Side-chain requirements of a nanobody interface with TnpV

A helical surface that mixes hydrocarbon with charged and amide groups poses a double problem: a binder must cover the nonpolar side chains without leaving their polar neighbours buried and unpaired. The site considered here, on the TnpV protein from Bacillota, was of this kind. Every statement about binding below, whether a structure or an outcome, came from computational prediction and not from measurement.

Target sequence: MENWKKLQKMYEEKTLLNHLKEIQNQAVDFIKREKVKMMKAQGLTEKIMRENPEEYQGQMNNLMATVKKMAIKEYVEA

Starting nanobody: EVQLVESGGGLVQPGGSLTLSCAASGFTFSVGLMAWYRQAPGKKRELVAGIVLGDGTRYMDSVKGRFTISRDNAKNSVYLQMNSLRAEDTAVYYCATYDRGSPDTDPVWGQGTLVTVSS

Predicted starting complex, target first:
């Protein structure tokens, strides 16, 4: 019956989208938490941003690259 | 404000290939969910593929193995490589982005690009 195929496709679509949304939410939350923790651990402060903005940006870029790799490993590759 | 512009649509023969592009402007996030949808004449808009982060990809069964979604975060762009195209792939293709919010929040849509697969 054509209706069961239509229903199956709607379920597939909903399941797929919900899974991706959950990964997005988990990764965003993880990145926010780990960014703060690593900034504290590395002493990355407003003072450094004002006094040496190039150093601050370089450290922040490295930090964000690390946190994003961690999020991918935890929530995408799991 | 987020704006999405699709491009790359056109007329192609069955078995052919096309690459669609979606350029985002305004506020975007590199870890966000981007998706391609399509709407055939007289039919509802349907999900085709989605991508989260750089390589978290998922495909509807009808396009799996034929279509590839990818993104370039530096260019704020998402792509859909469509291979082995069939007549049933004829549709207006839309890109979409989902902001992190309520699970029921509607996405931001582009204006669409037409793909026609015909002899």
């Amino acid at each position: 019956m054509e209706n069961w195929k239509k229903l199956q496709k709607m379920y597939e679509e909903k399941t797929l989208l919900n899974h991706l949304k959950e990964i997005q939410n988990q990764a965003v939350d993880f990145i926010k938490r780990e960014k703060v923790k690593m900034m504290k651990a590395q002493g990355l402060t407003e003072k450094i941003m004002r006094e040496n903005p190039e150093e601050y940006q370089g450290q922040m870029n490295n930090l964000m690259a690390t946190v994003k790799k961690m999020a991918i490993k935890e929530y995408v590759e799991a | 404000e987020v704006q999405l512009v699709e491009s790359g649509g056109g007329l192609v023969q069955p078995g052919g290939s096309l690459t669609l592009s979606c350029a985002a402007s305004g506020f975007t996030f590199s870890v966000g969910l981007m998706a391609w949808y399509r709407q055939a004449p007289g039919k509802k808009r349907e999900l085709v593929a989605g991508i989260v982060l750089g390589d978290g990809t998922r495909y509807m069964d009808s396009v799996k193995g034929r279509f590839t979604i990818s993104r370039d975060n530096a260019k704020n762009s998402v792509y859909l490589q469509m291979n082995s195209l069939r007549a049933e792939d004829t549709a207006v293709y839309y890109c979409a982005t989902y902001d992190r919010g309520s699970p029921d929040t509607d996405p931001v849509w582009g204006q669409g690009t037409l793909v026609t697969v015909s002899s």

Residues were numbered sequentially along each chain, not by an antibody scheme. Each mutant was compared with the parent sequence, meaning the best design up to that point.

The edit V52N replaced a CDR2 valine that lay against Leu20, Ile23 and Gln24 of the target. The mutant was predicted to bind worse and was set aside. It had no reliable pose, but an amide was probably a poor partner for the leucine and isoleucine.

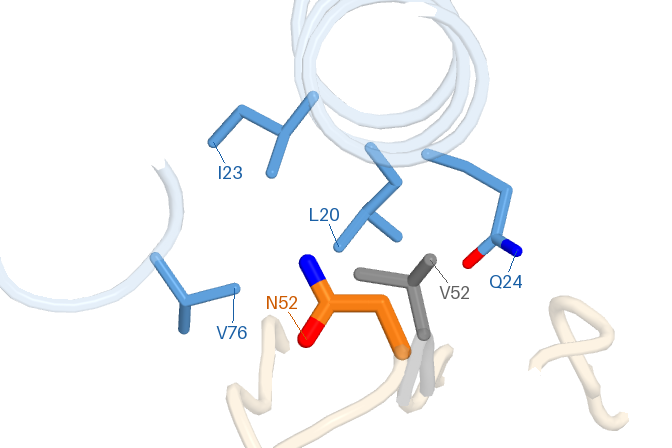
V52N is shown near target Leu20, Ile23, Gln24 and Val76, with the old side chain gray, the new one orange and target residues blue. Here and below, any dashes link polar atoms that lie close in one sampled model; the text follows the consensus of the predictions, so the two can differ.

L53P and R100P were made together. Binder Leu53 had touched target Ala27, Ile72 and Val76, while Arg100 in CDR3 met target Asn25 and Val28 and formed a salt bridge with Asp29, close to the like charge of Lys32. The modelled interaction became far weaker, with no dependable placement. Proline may have distorted either loop by restricting its backbone.

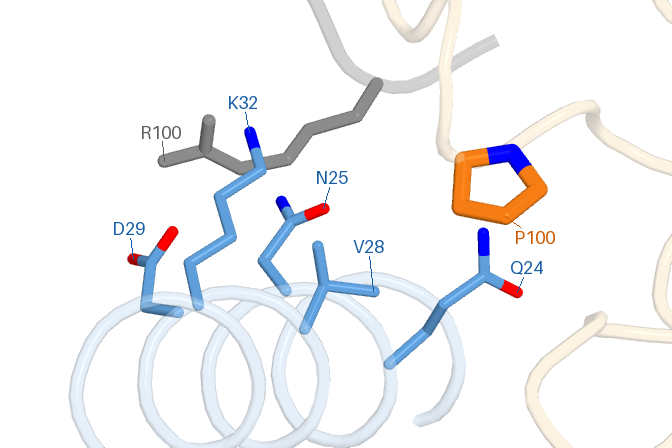
R100P is shown with target Asn25, Val28, Asp29 and Lys32.

L53W changed the same leucine, alongside R58Y, which replaced an arginine that rested on target Leu16, His19 and Leu20 and hydrogen-bonded to the histidine. The pair was predicted to destabilize the complex greatly. No trustworthy pose emerged, though either rigid ring might have fitted badly where a flexible chain had been.

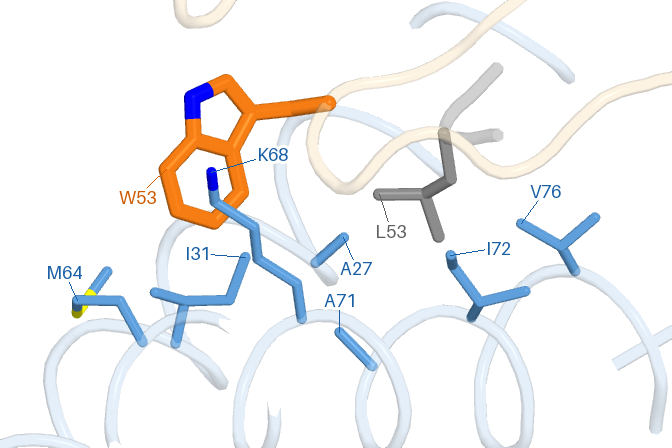
L53W is shown with target Ala27, Ile31, Ile72 and Val76.

V52T and R58T put threonine at two binder positions that together covered the target helix from Leu16 to Gln24. Predicted binding was far worse, and the starting design remained the parent sequence. The new contacts were uncertain; a hydroxyl at position 52 and a shorter reach at 58 were both plausible costs.

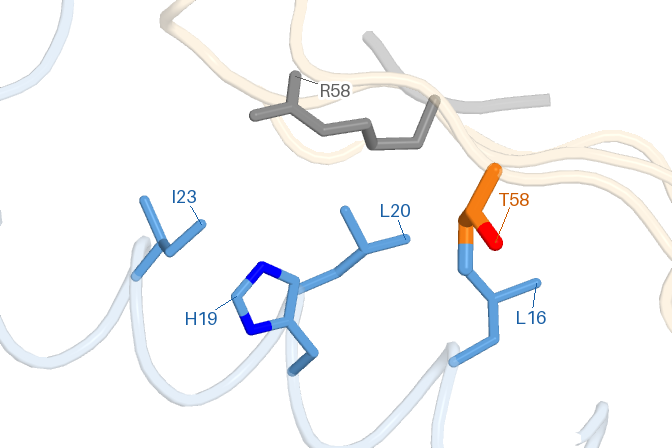
R58T is shown with target Leu16, His19, Leu20 and Ile23.

In CDR1, V31S replaced a valine that leaned on target Ile31. This mutant was predicted to bind better and became the parent sequence. The serine only grazed target Gln24, but the nanobody shifted, bringing its framework Tyr37 against target Leu16 and Leu17, with a hydrogen bond to the Leu16 backbone. Polar links to target Lys9, Glu13 and Lys68 were lost. The gain therefore seemed to come from repositioning more than from any contact of the serine.

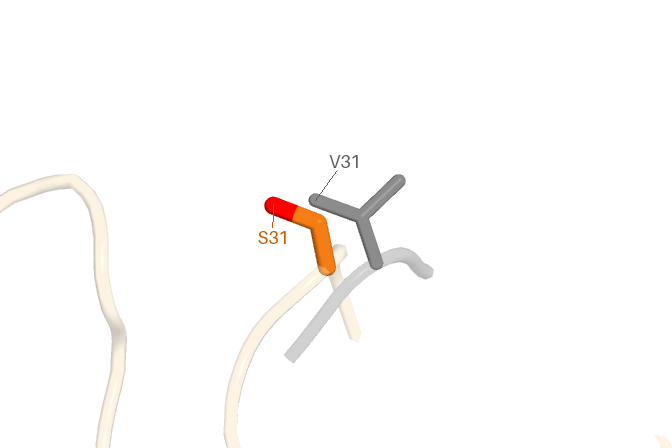
V31S is shown with the old binder laid onto the new pose and no target residue near enough to draw.

G32T and D55G changed a glycine with no steady contact and an aspartate that now formed a salt bridge with target Lys68. The modelled interaction grew stronger, and both edits were carried forward. Thr32 brushed target Gln24, while Gly55 had no lasting partner. The pose moved again: binder Tyr37 lost its contacts, Glu46 regained its salt bridge with target Lys9, Leu47 met target Glu13, and Ser31 gained a backbone hydrogen bond with target Gln24. Moving a glycine from one loop to another may have let the nanobody settle differently, but neither edit was tested alone.

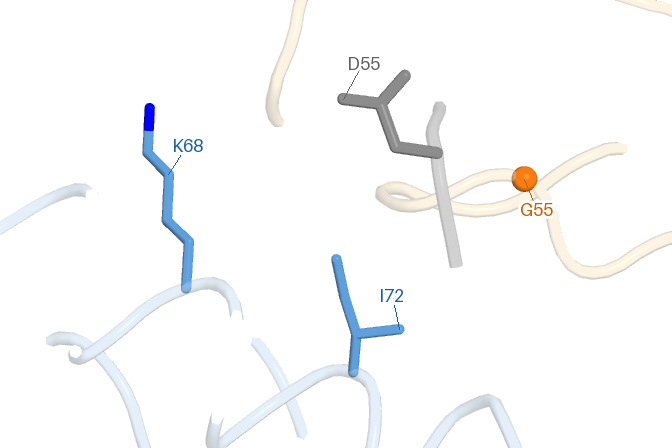
D55G is shown with target Lys68 and Ile72.

R100P, this time by itself, removed the arginine that paired with target Asp29 near Lys32. Predicted binding was essentially unchanged, and the edit was not kept. Proline rested against target Val28, and this contact, with relief of charge repulsion, may have offset the lost salt bridge. The result pointed to L53P as the likelier cause of the earlier loss, although the parent sequence had since changed.

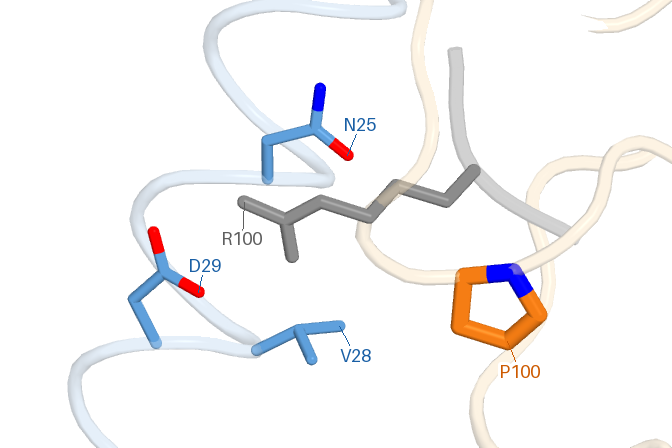
R100P is shown with target Asn25, Val28 and Asp29.

S31V and L33S altered the serine with a backbone hydrogen bond to target Gln24 and a leucine lying across target Leu20, Lys21 and Gln24. Together they were predicted to stabilize the complex, and the mutant became the parent sequence. Val31 kept the backbone bond and reached target Ile31 and Lys68. Ser33 still touched target Leu20, hydrogen-bonded to its backbone, and made a backbone hydrogen bond with Gln24. Binder Thr28, Thr32 and Leu53 gained contact with target Lys68, Gln24 and Ala71, respectively, while CDR2 gave up contacts with Gln24 and Val76. A smaller residue at 33 may have let CDR1 sit closer, in a setting that now suited valine at 31, but the edits were not separated.

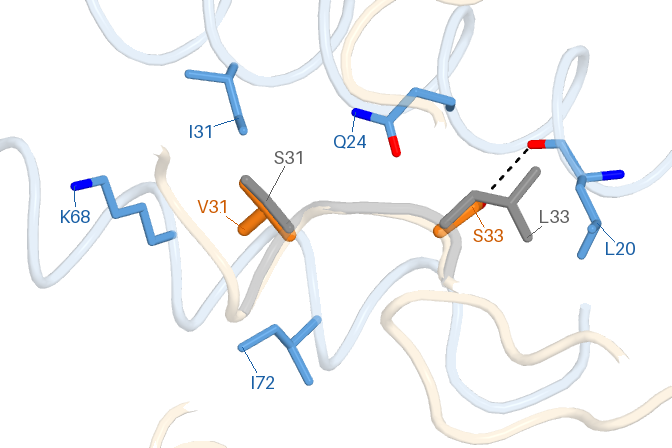
S31V and L33S are shown with target Leu20, Gln24, Ile31 and Lys68, the old binder laid onto the new pose.

R58S and R100H replaced two binder arginines. Arg58 touched target Leu16 and His19 and hydrogen-bonded to His19 and the Ala78 backbone, whereas Arg100 no longer had a steady partner. The mutant was predicted to bind far worse and could not be placed reliably. Loss of the long, hydrogen-bonding Arg58 was the more probable cause.

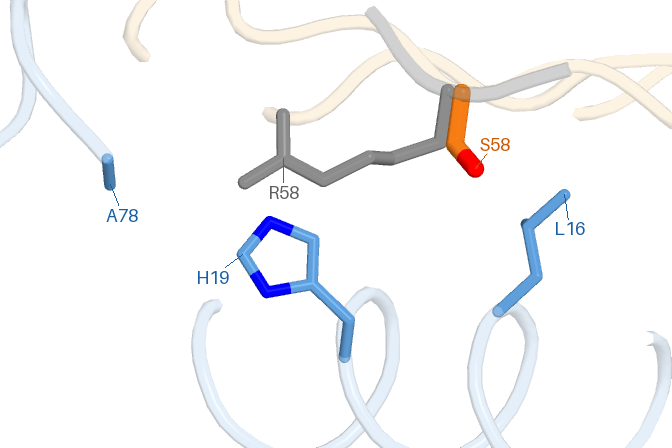
R58S is shown with target Leu16, His19 and Ala78, the mutant laid onto the earlier pose.

S33L and L53I changed the serine bonded to target Leu20 and Gln24 and the leucine nestled among target Ala27, Ala71, Ile72 and Tyr75. The modelled interaction weakened sharply. In a shifted pose, Leu33 again spanned target Leu20, Lys21 and Gln24, while Ile53 met Gln24 instead of the nonpolar cluster. Binder Thr28 and Val31 lost their hold on target Lys68, and Val31 also left Ile31. Either bulk at 33 or branching nearer the backbone at 53 could have displaced the loops.

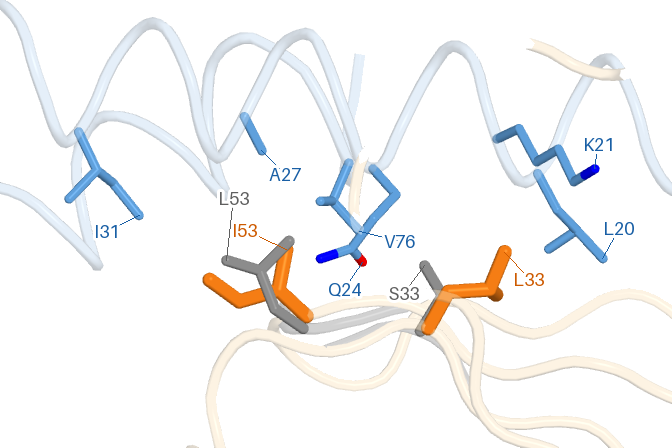
L53I and S33L are shown with target Leu20, Lys21, Gln24 and Ala27, the old binder laid onto the new pose.

V31Y and L53W introduced aromatic rings in place of the valine touching target Gln24, Ile31 and Lys68 and the leucine in the nonpolar cluster. A large destabilization was predicted, with no credible pose. Both mutants containing Trp53 had thus fared badly, which suggested crowding, although neither isolated that edit.

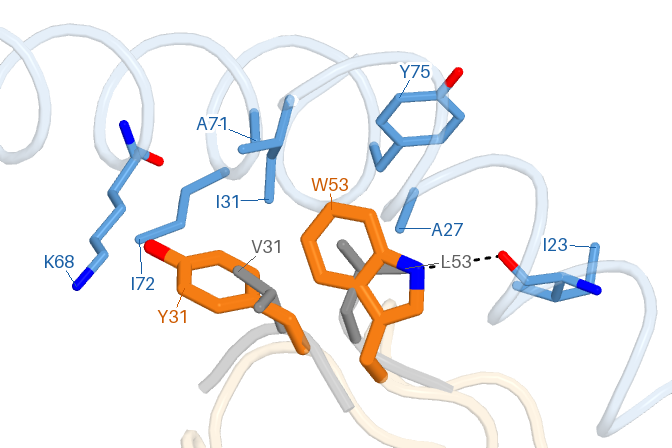
L53W and V31Y are shown with target Ala27, Ile31, Lys68, Ile72 and Tyr75.

S33L, again removing the serine bonded to target Leu20, was combined with G101R, at a CDR3 glycine whose backbone bonded to target Asn25. This mutant was predicted to bind much worse. Arg101 found no steady partner, Leu33 resumed its former contacts, and the pose shifted. Binder Thr28 and Val31 lost the same contacts as in the other S33L mutant, implicating the leucine without excluding a cost from Arg101.

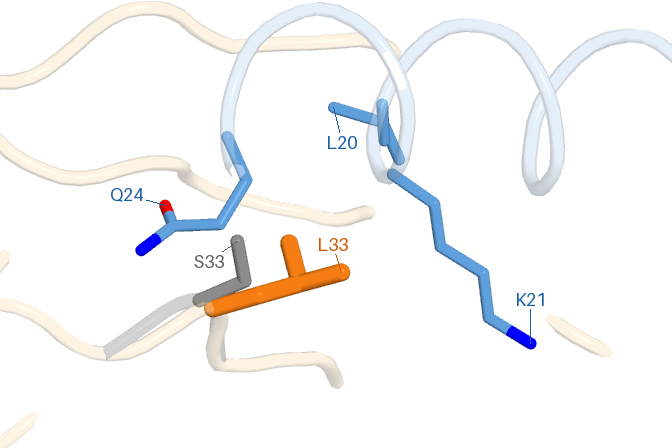
S33L is shown with target Leu20, Lys21 and Gln24, the old binder laid onto the new pose.

G50T and S102R enlarged two binder residues with only glancing contacts, Gly50 with target Leu16 and Leu20, and Ser102 with target Lys21. The modelled interaction was far weaker, and its geometry was unresolved. Threonine may have lacked room, or arginine may have been repelled by the lysine.

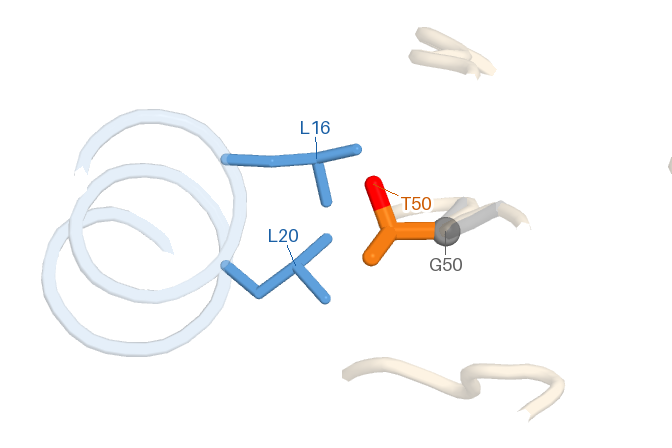
G50T is shown with target Leu16 and Leu20, the mutant laid onto the earlier pose.

G54W and D99N changed a glycine that skimmed target Ile72, Tyr75 and Val76 and an aspartate at the edge of target Gln24. Predicted binding fell steeply, and no pose could be trusted. A clash from tryptophan seemed likely, though the lost charge might also have altered CDR3.

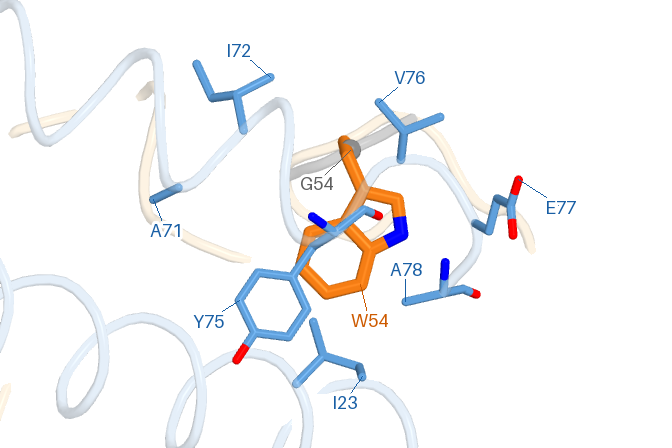
G54W is shown with target Ile72, Tyr75 and Val76, the mutant laid onto the earlier pose.

G50E and Y98L replaced the glycine near target Leu16 and Leu20 and a tyrosine lying on target Leu17 and Lys21. The edits were predicted to destabilize the complex severely. The nanobody took a different pose, with both new residues against target Arg50 and binder Glu50 forming a salt bridge to it. A charge beside the leucines, or loss of the aromatic ring, may have disfavored the original site.

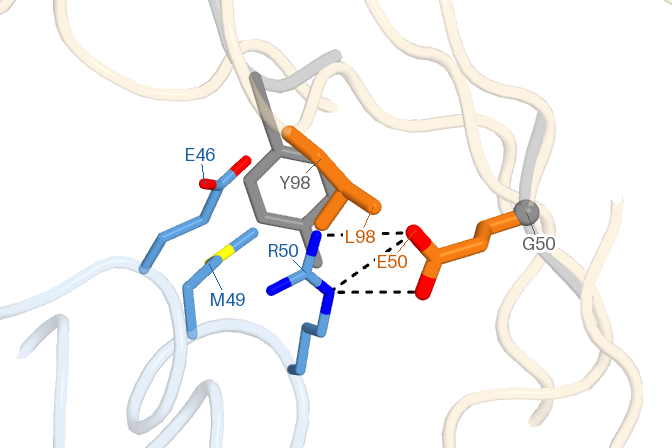
Y98L and G50E are shown with target Glu46, Met49 and Arg50, the old binder laid onto the new pose.

S33Q and A35T enlarged the serine bonded to target Leu20 and Gln24 and an alanine that scarcely reached Leu20. The mutant was predicted to bind far worse, so the parent sequence stood. No reliable contacts were available to explain this, but crowding around target Leu20 would agree with the behavior of leucine at position 33.

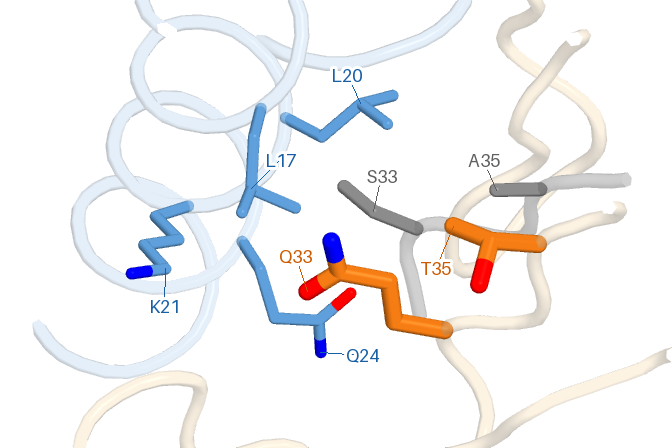
S33Q and A35T are shown with target Leu17, Leu20, Lys21 and Gln24.

The best design of the series carried G32T, L33S and D55G, with position 31 returned to valine. It was predicted to bind far better than the starting nanobody, and its interface was modelled with confidence.

Final nanobody: EVQLVESGGGLVQPGGSLTLSCAASGFTFSVTSMAWYRQAPGKKRELVAGIVLGGGTRYMDSVKGRFTISRDNAKNSVYLQMNSLRAEDTAVYYCATYDRGSPDTDPVWGQGTLVTVSS

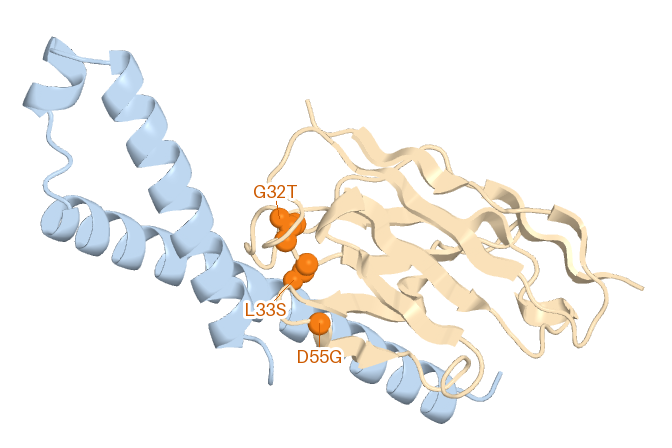
The whole final complex is shown with the target pale blue, the binder pale orange and the side chains that differ from the start as orange spheres.

Overall, the predictions favored aliphatic side chains of modest size on the target's nonpolar patches: binder Val52 on Leu20 and Ile23, Leu53 among Ala27, Ala71, Ile72 and Tyr75, and, in the final setting, Val31 on Ile31. They favored a small hydrogen-bonding residue at binder position 33, with CDR1 backbone bonds to target Gln24, and a long arginine at 58 reaching target His19 and Ala78. Binder Tyr98 covered target Leu17 and Lys21, while the unedited framework residues Glu46, Leu47, Met60 and Asp61 held the stretch from target Lys9 to Leu17. Binder position 100 tolerated proline. The predictions disfavored polar residues at 52, proline, isoleucine or tryptophan at 53, replacement of Arg58, and added bulk at 33, 50 or 54, although apart from V52N these cautions rested on paired edits.